# Ranking variants of a minibinder against a phage-related protein

The target is a phage-related protein from Enterobacteriaceae, possibly a single domain of it. Its site consists of exposed strand edges and hydrophobic patches, bordered by helices and arginine-rich segments.

Target sequence: MKERGMIFNAEMVRAILDGRKTQTRRPVKFPLIDKNMGCELAGNELAGELAAHNYWNSPYGKPGDRIWVRETFRVHSRATDVATLVYRASVRNSWTEQTHRVPVAVCNTPATPEKWTPSIHMPRWASRITLEITGVRVERLKRLPEFELSALSASTQLLNPTPKQRE

Starting binder, 68 residues: QPLPEFRFTIPFRNYVRVPAGEGSPLRYEWVPLEEVTPAAAENAEEQEDANAYEERLLAELAEALERQ

Here is the predicted structure of the unmutated complex.
């Protein structure tokens, strides 16, 4: 079992915490290099490998591996034994929901009452959410024709959505 | 410079850290989200909408950036 950090913005963190988000999508970076053969690997070849449960070339690991969520946070305060962290995604929630306490011995960051630490700088000890990977697959994302994209951009429904208003 | 673009899709099960005890140092446990969120069935329906919205937005932004 391996753990990897991945960045989520505040809206996606809220969706994870609400149970509304149970998968994430990330771009495939090219060129892909086969770790065993050293040659270039096409996206559909990686898709075929993952569909056959071959995770050798997966940069995100395999089912059973874990993701520790990196999000915007800050050290609210440091007491004698514990440091209190707050998370931007949860600042509108109750104090109990928006905070986590960690042993001060692992928190090597001073309290920053008005300065947020960006998600890219979040250390593992500050993460409050762990995701267990249940699958990894590669899919081709079909692009929209330019005419269809322009029509969608002109629609106010796409610019001011609620989950039930999008079509 | 081809457009279809490949994406990883990574389904996952959510675990959250909850207090497990008292004193110092603090102890925490990782528990499945559905154990602390009793409205999971209703949120599952919204989860489908949120995932579809994220996918469509990312596809539209990727298309717009490629054409810029």
């Amino acid at each position: 079992m391996k753990e990897r950090g991945m960045i989520f913005n505040a809206e996606m963190v809220r969706a994870i915490l609400d149970g509304r988000k149970t998968q994430t999508r990330r771009p495939v970076k090219f060129p892909l290099i086969d770790k065993n053969m050293g040659c270039e690997l096409a996206g559909n070849e990686l898709a075929g490998e993952l569909a056959a449960h071959n995770y050798w070339n997966s940069p995100y690991g395999k089912p059973g591996d874990r993701i520790w969520v990196r999000e915007t946070f800050r050290v609210h305060s440091r007491a004698t034994d514990v440091a209190t962290l707050v998370y931007r995604a949860s600042v509108r929630n109750s104090w109990t929901e928006q905070t986590h306490r960690v042993p001060v011995a692992v928190c090597n960051t001073p309290a920053t009452p008005e300065k947020w630490t960006p998600s890219i700088h979040m250390p593992r000890w500050a993460s409050r959410i762990t995701l267990e990977i249940t699958g990894v697959r590669v899919e081709r994302l079909k692009r929209l024709p330019e005419f269809e994209l322009s029509a969608l951009s002109a629609s106010t429904q796409l610019l001011n959505p609620t989950p039930k208003q999008r079509e | 410079q081809p457009l279809p673009e490949f994406r990883f899709t990574i389904p996952f099960r959510n675990y959250v850290r909850v207090p497990a005890g008292e004193g110092s140092p603090l102890r925490y446990e990782w528990v499945p989200l559905e154990e602390v969120t009793p409205a999971a069935a209703e949120n599952a329906e919204e989860q489908e909408d949120a995932n579809a919205y994220e996918e469509r937005l990312l596809a539209e932004l990727a298309e717009a950036l490629e054409r810029q």

The binder's first strand made backbone hydrogen bonds with target T22 to V28 on one side and T130 to L141 on the other. A second strand and two helices touched the surrounding surface.

All structures and outcomes here were predicted by a model, and real binding may differ. Each step was compared with the parent sequence, the best design up to that point, and its mutations were carried forward only where stated.

## Step 1: R7->V + T37->N + E46->D

This variant was expected to be a much stronger binder and became the parent sequence. Binder V7 kept the backbone bond to target E139 and the contact with L141; valine favors strands, which may have helped. Binder N37 gained a hydrogen bond to the target's L17 backbone, while D46 let go of target R20. The binder also shifted, so no single mutation can take the credit.

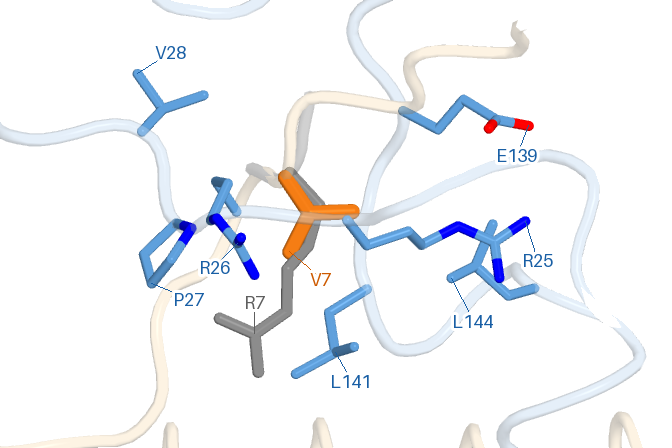
R7->V, with the old side chain gray, the new one orange, and target residues including E139 and L141 blue. In every panel, a dashed line is a polar contact in that particular model; the text follows the consensus of the predictions, so the two can differ.

## Step 2: A44->N + R56->Y + L58->W

The combination ranked lower than the parent sequence. In a shifted pose, binder Y56 reached target L141, and W58 settled against target I7, F8, N9, M12 and R26, where the old residues had contributed little. Binder N44 only grazed target G19. The added contacts do not explain the decline.

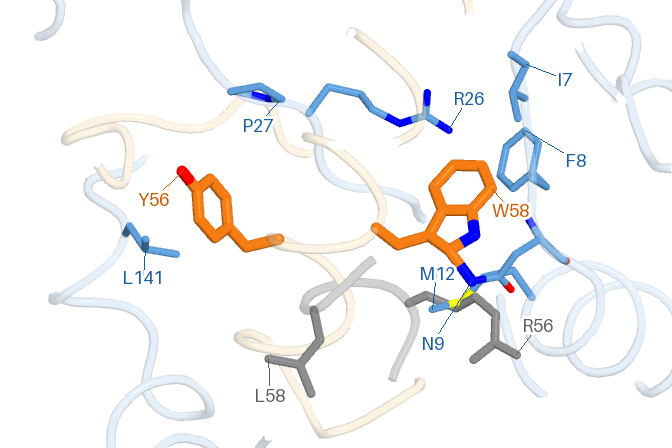
L58->W and R56->Y near target N9, M12 and L141, with the old binder overlaid on the new pose.

## Step 3: F8->M + R56->F

These mutations were predicted to be neutral. Binder M8 gave up target V28 and L46 but stayed against P59, Y60 and V138, suggesting that a flexible hydrophobic chain could stand in for the ring. Binder F56 added a contact with target P27.

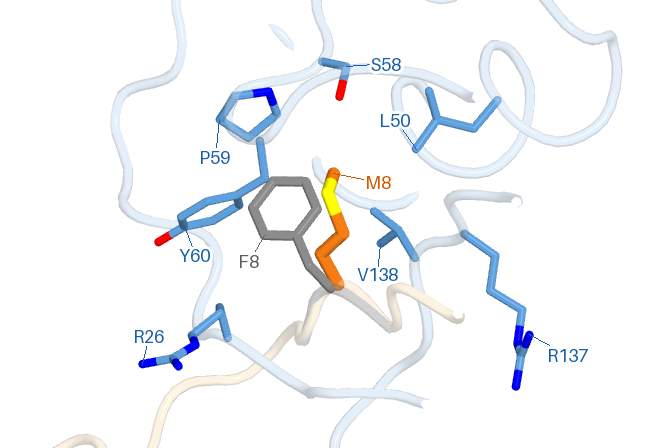
F8->M beside target P59, Y60 and V138.

## Step 4: F12->D + A52->L + L61->V

The modelled interaction got much weaker, and the binder could no longer be placed reliably. Binder F12 had rested on target K21 through T24 and L131, whereas binder A52 and L61 had lacked lasting contacts. A short, charged aspartate may have been unable to cover that surface.

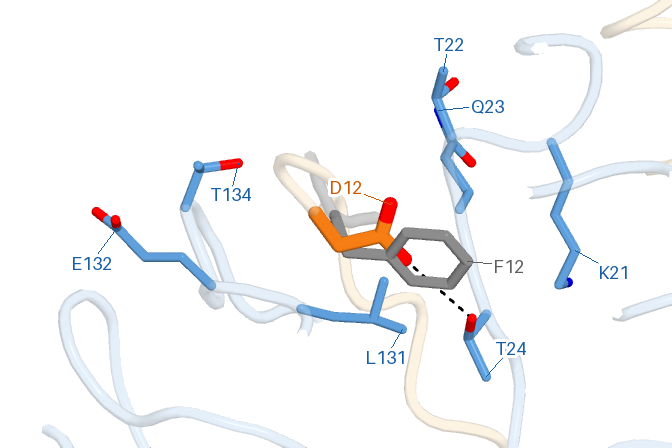
F12->D with target K21, T24 and L131.

## Step 5: W30->Y + N37->I

This pair was predicted to destabilize the complex. Binder Y30 kept target T130 and bonded to the S127 backbone, but lost tryptophan's packing against R128 and I129. Binder I37, with no polar side-chain group, lost the hydrogen bond to target L17. The pose shifted, and either loss could have mattered.

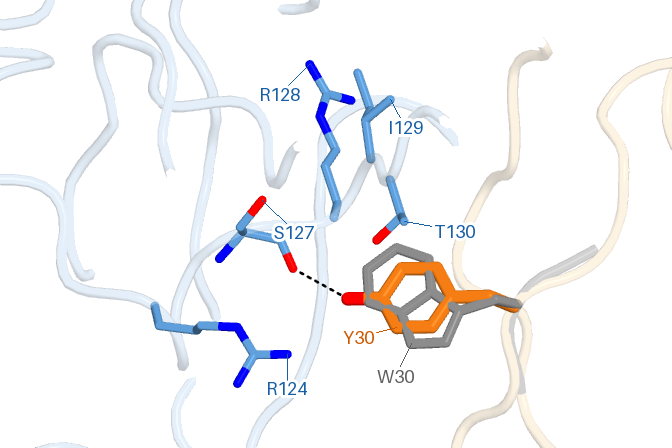
W30->Y beside target S127, R128, I129 and T130.

## Step 6: T9->V + E55->L

The variant ranked higher and became the parent sequence. Binder V9 gave up threonine's hydrogen bonds to target R25 and E139, lying instead against Q23, R137 and E139. Binder E55 had sat near target E11, whereas L55, in a shifted pose, only brushed target R25, L141 and L144. Relief of charge repulsion is a plausible explanation.

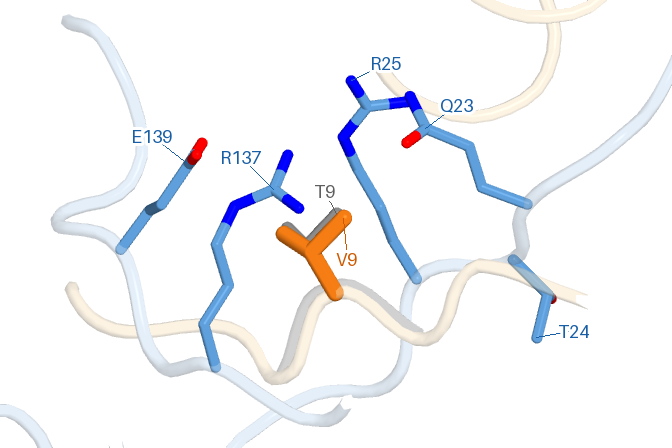
T9->V among target Q23, R25, R137 and E139.

## Step 7: I10->H + N37->I + N43->R

Together these were predicted to be strongly deleterious. Binder H10 kept its backbone bond to target T24 but lost packing against T24 and Y60, perhaps because histidine was too polar there. Binder I37 again lost the bond to target L17, while R43 preserved the one to the target's D18 backbone.

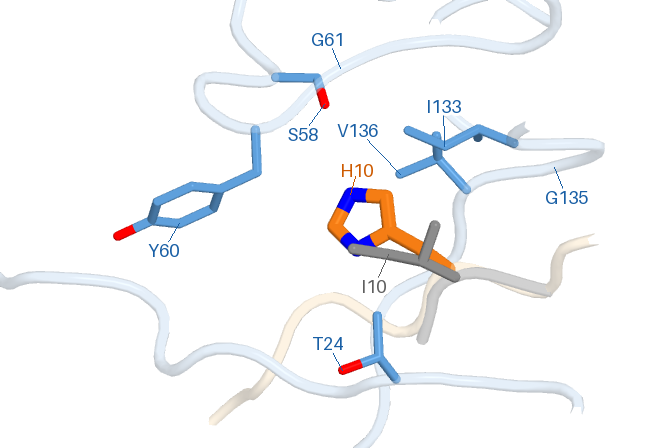
I10->H near target T24, Y60, I133 and V136.

## Step 8: I10->S + A40->Q + N51->D

A much weaker binder was expected from this set. Binder S10 still touched target I133 but no longer packed against T24 or Y60, probably leaving a gap. Binder D51 formed a salt bridge with target R25, apparently too little to compensate, and binder Q40 stayed peripheral.

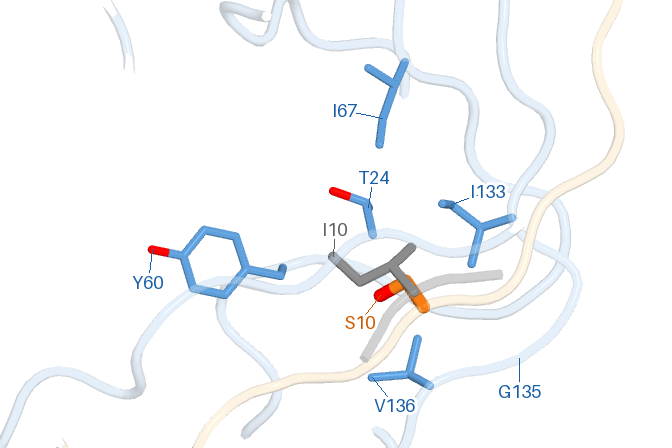
I10->S with target T24, Y60 and I133.

## Step 9: P11->S + R17->E

The modelled interaction got weaker. Binder S11 preserved proline's contacts with target T134 and G135. Binder R17 had hydrogen-bonded to target Y87 and the backbones of T99, W125 and S127; glutamate engaged target H100 instead. Its inability to donate hydrogen bonds to backbone carbonyls may account for the result.

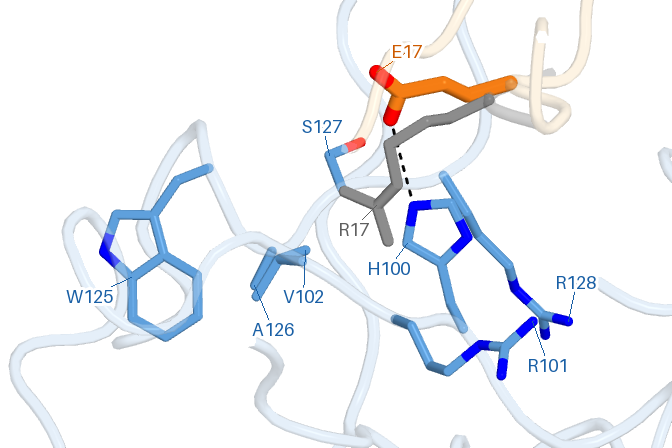
R17->E near target H100, W125, S127 and R128.

## Step 10: I10->S + Y28->I + L61->Y

This variant ranked lower. Binder S10 again lost packing against target T24 and Y60, and I28 abandoned the target patch from R101 to P103 that tyrosine had covered. Binder Y61 touched target P27 as leucine had, so the two smaller side chains seem the likelier causes.

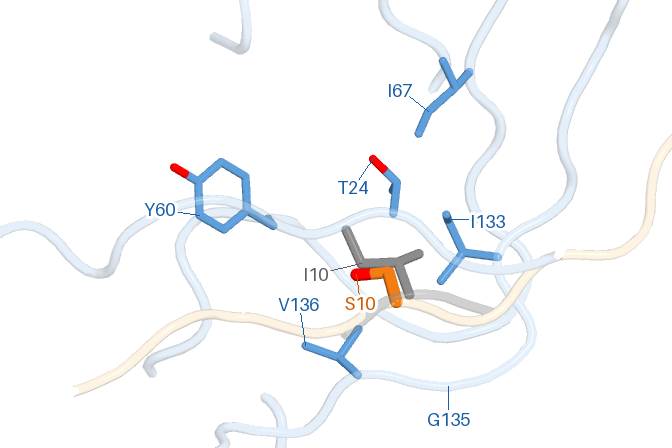
I10->S among target T24, Y60, I67 and I133.

## Step 11: F8->L + W30->Q + L55->D

The mutations were predicted to be deleterious. Binder L8 no longer reached target L46 or V138, and Q30 traded packing against target R128 and I129 for a hydrogen bond to T130. A salt bridge from binder D55 to target R25 apparently did not make up for the missing rings.

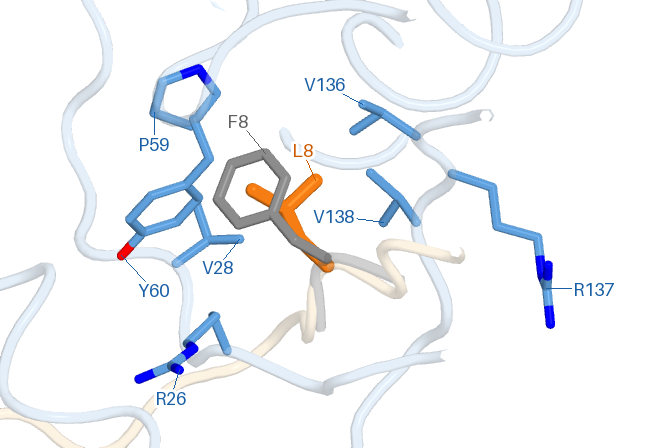
F8->L beside target V28, P59, Y60 and V138.

## Step 12: P4->F + F8->W

Predicted binding was essentially unchanged. Binder W8 kept phenylalanine's contacts and extended to target L50, S58 and V136, while binder F4 lay against target P27 and L141. The site seemed to have room for larger rings without rewarding them.

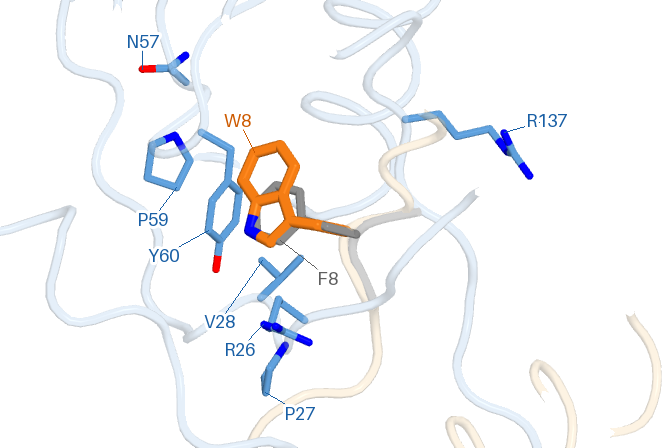
F8->W near target V28, P59 and Y60.

## Step 13: N37->D + E48->P + A52->I

This set was predicted to destabilize the complex severely. Binder I52 gained target L141 and L144, but D37 lost target L17 and W95; aspartate lacks asparagine's hydrogen-bond donor. Binder position 48 stayed off the target, although proline there may have disturbed the second helix.

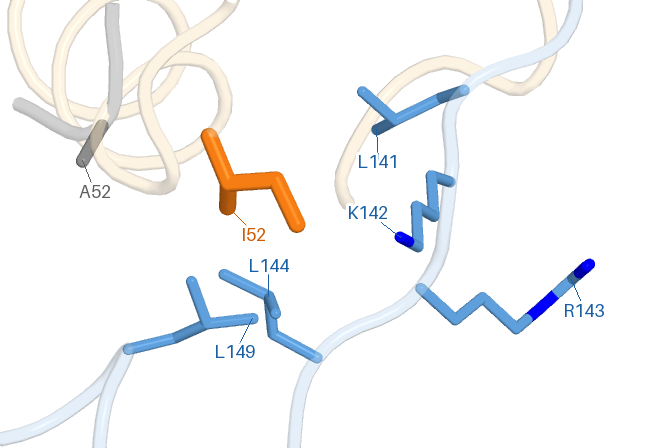
A52->I near target L141 and L144, with the old binder overlaid on the new pose.

## Step 14: N14->Y + R17->W

The pair ranked far lower. Binder Y14 exchanged a hydrogen bond to the target's I16 backbone for wider packing against I16, L17 and I129. Binder W17 lost arginine's hydrogen-bond network and merely grazed target R128. Aromatic bulk appeared to be a poor substitute for these polar contacts.

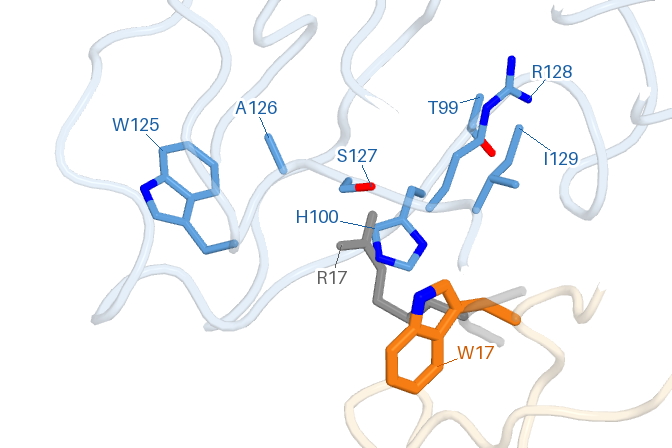
R17->W with target T99, W125, S127 and R128.

## Step 15: E5->D + V9->K + N51->D

The predicted effect was neutral. The salt bridge at binder position 5 moved from target R140 to R143, while binder K9 paired with target E139 and binder D51 with target R25. Such pairs often barely repay the cost of shedding water. The tolerance of D51 here also points toward S10 as the problem in step 8.

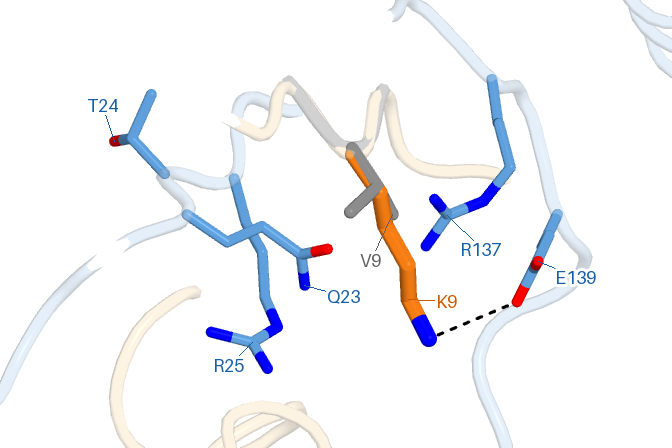
V9->K beside target R25, R137 and E139.

## Step 16: F6->Y + I10->L + A52->L

This variant ranked about level with the parent sequence. Binder Y6 retained most of phenylalanine's contacts, and L52 stayed off the target. Unlike histidine or serine, binder L10 remained packed against target T24 and Y60, consistent with a need for aliphatic bulk there.

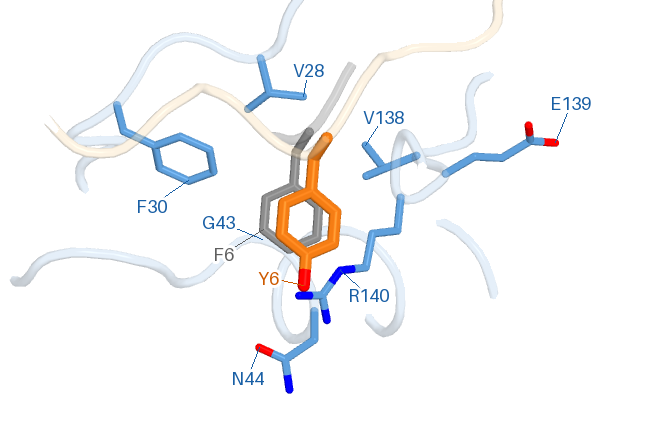
F6->Y among target V28, F30, V138 and R140.

## Step 17: V7->A + L33->F + N51->E

The modelled interaction became far weaker. Binder E51 lost asparagine's hydrogen bond to target R25, and F33 traded target W95 for D18 and G19. Binder A7 kept valine's contacts, though alanine favors strands less. The contacts only partly explain so large a drop.

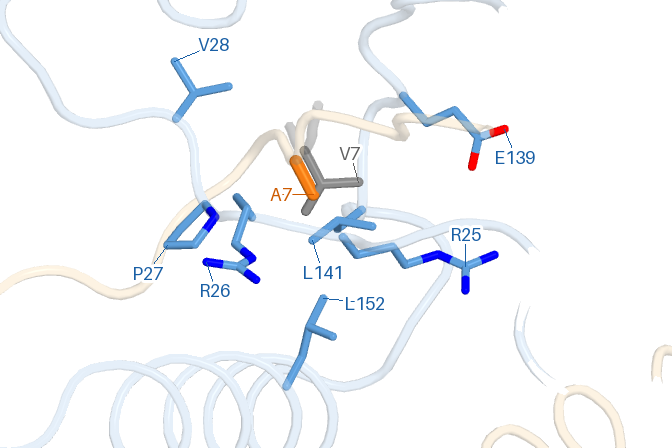
V7->A near target P27, E139 and L141.

## Step 18: V9->T + F12->R + W30->E

These mutations were predicted to be beneficial and were kept. Restoring binder T9 brought back hydrogen bonds to target R25 and E139. Binder R12 retained most of phenylalanine's packing and added hydrogen bonds to target T24 and the K21 backbone. Binder E30 lost packing against target R128 and I129 but formed salt bridges with R66 and R124. Matching that positive patch may have offered what tyrosine and glutamine could not, though no variant isolated the effect.

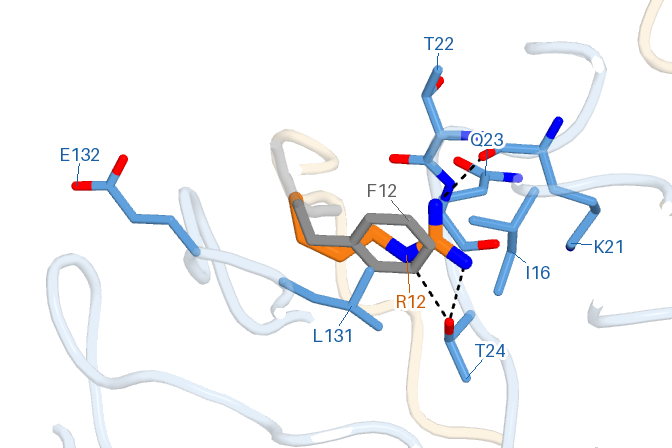
F12->R beside target K21, T22, T24 and L131.

## The resulting design

The best design came from step 18 and ranked far higher than the start, differing from it by R7->V + F12->R + W30->E + T37->N + E46->D + E55->L. Its interface was predicted with confidence.

Final sequence: QPLPEFVFTIPRRNYVRVPAGEGSPLRYEEVPLEEVNPAAAENAEDQEDANAYELRLLAELAEALERQ

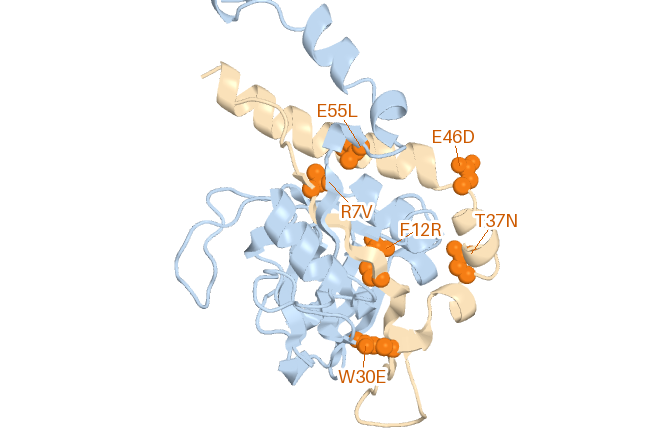
The final complex, with the target pale blue, the binder pale orange, and side chains that differ from the start as orange spheres.

## What this target wants from a binder

Because mutations came in groups, preferences at single positions are inferences. The predictions favor a long binder strand, bonded through its backbone on both edges, with a hydrophobic stretch: an aromatic ring at 6, valine at 7, phenylalanine, tryptophan or methionine at 8, and isoleucine or leucine at 10. Position 9 tolerates several kinds of side chain, while 12 suits a large one, phenylalanine or arginine, that reaches target K21 and L131.

Beyond that stretch, they favor hydrogen-bond donors at binder N14, R17 and N37, tyrosine at 28, and tryptophan or glutamate at 30, the latter facing target R66 and R124. Leucine appears preferable to an acidic residue at binder position 55.

They disfavor small or polar residues at binder position 10, aspartate at 12, replacement of R17 or N37, and proline in the second helix. Extra bulk or salt bridges did not reliably improve predicted binding, especially when existing packing or hydrogen bonds were given up.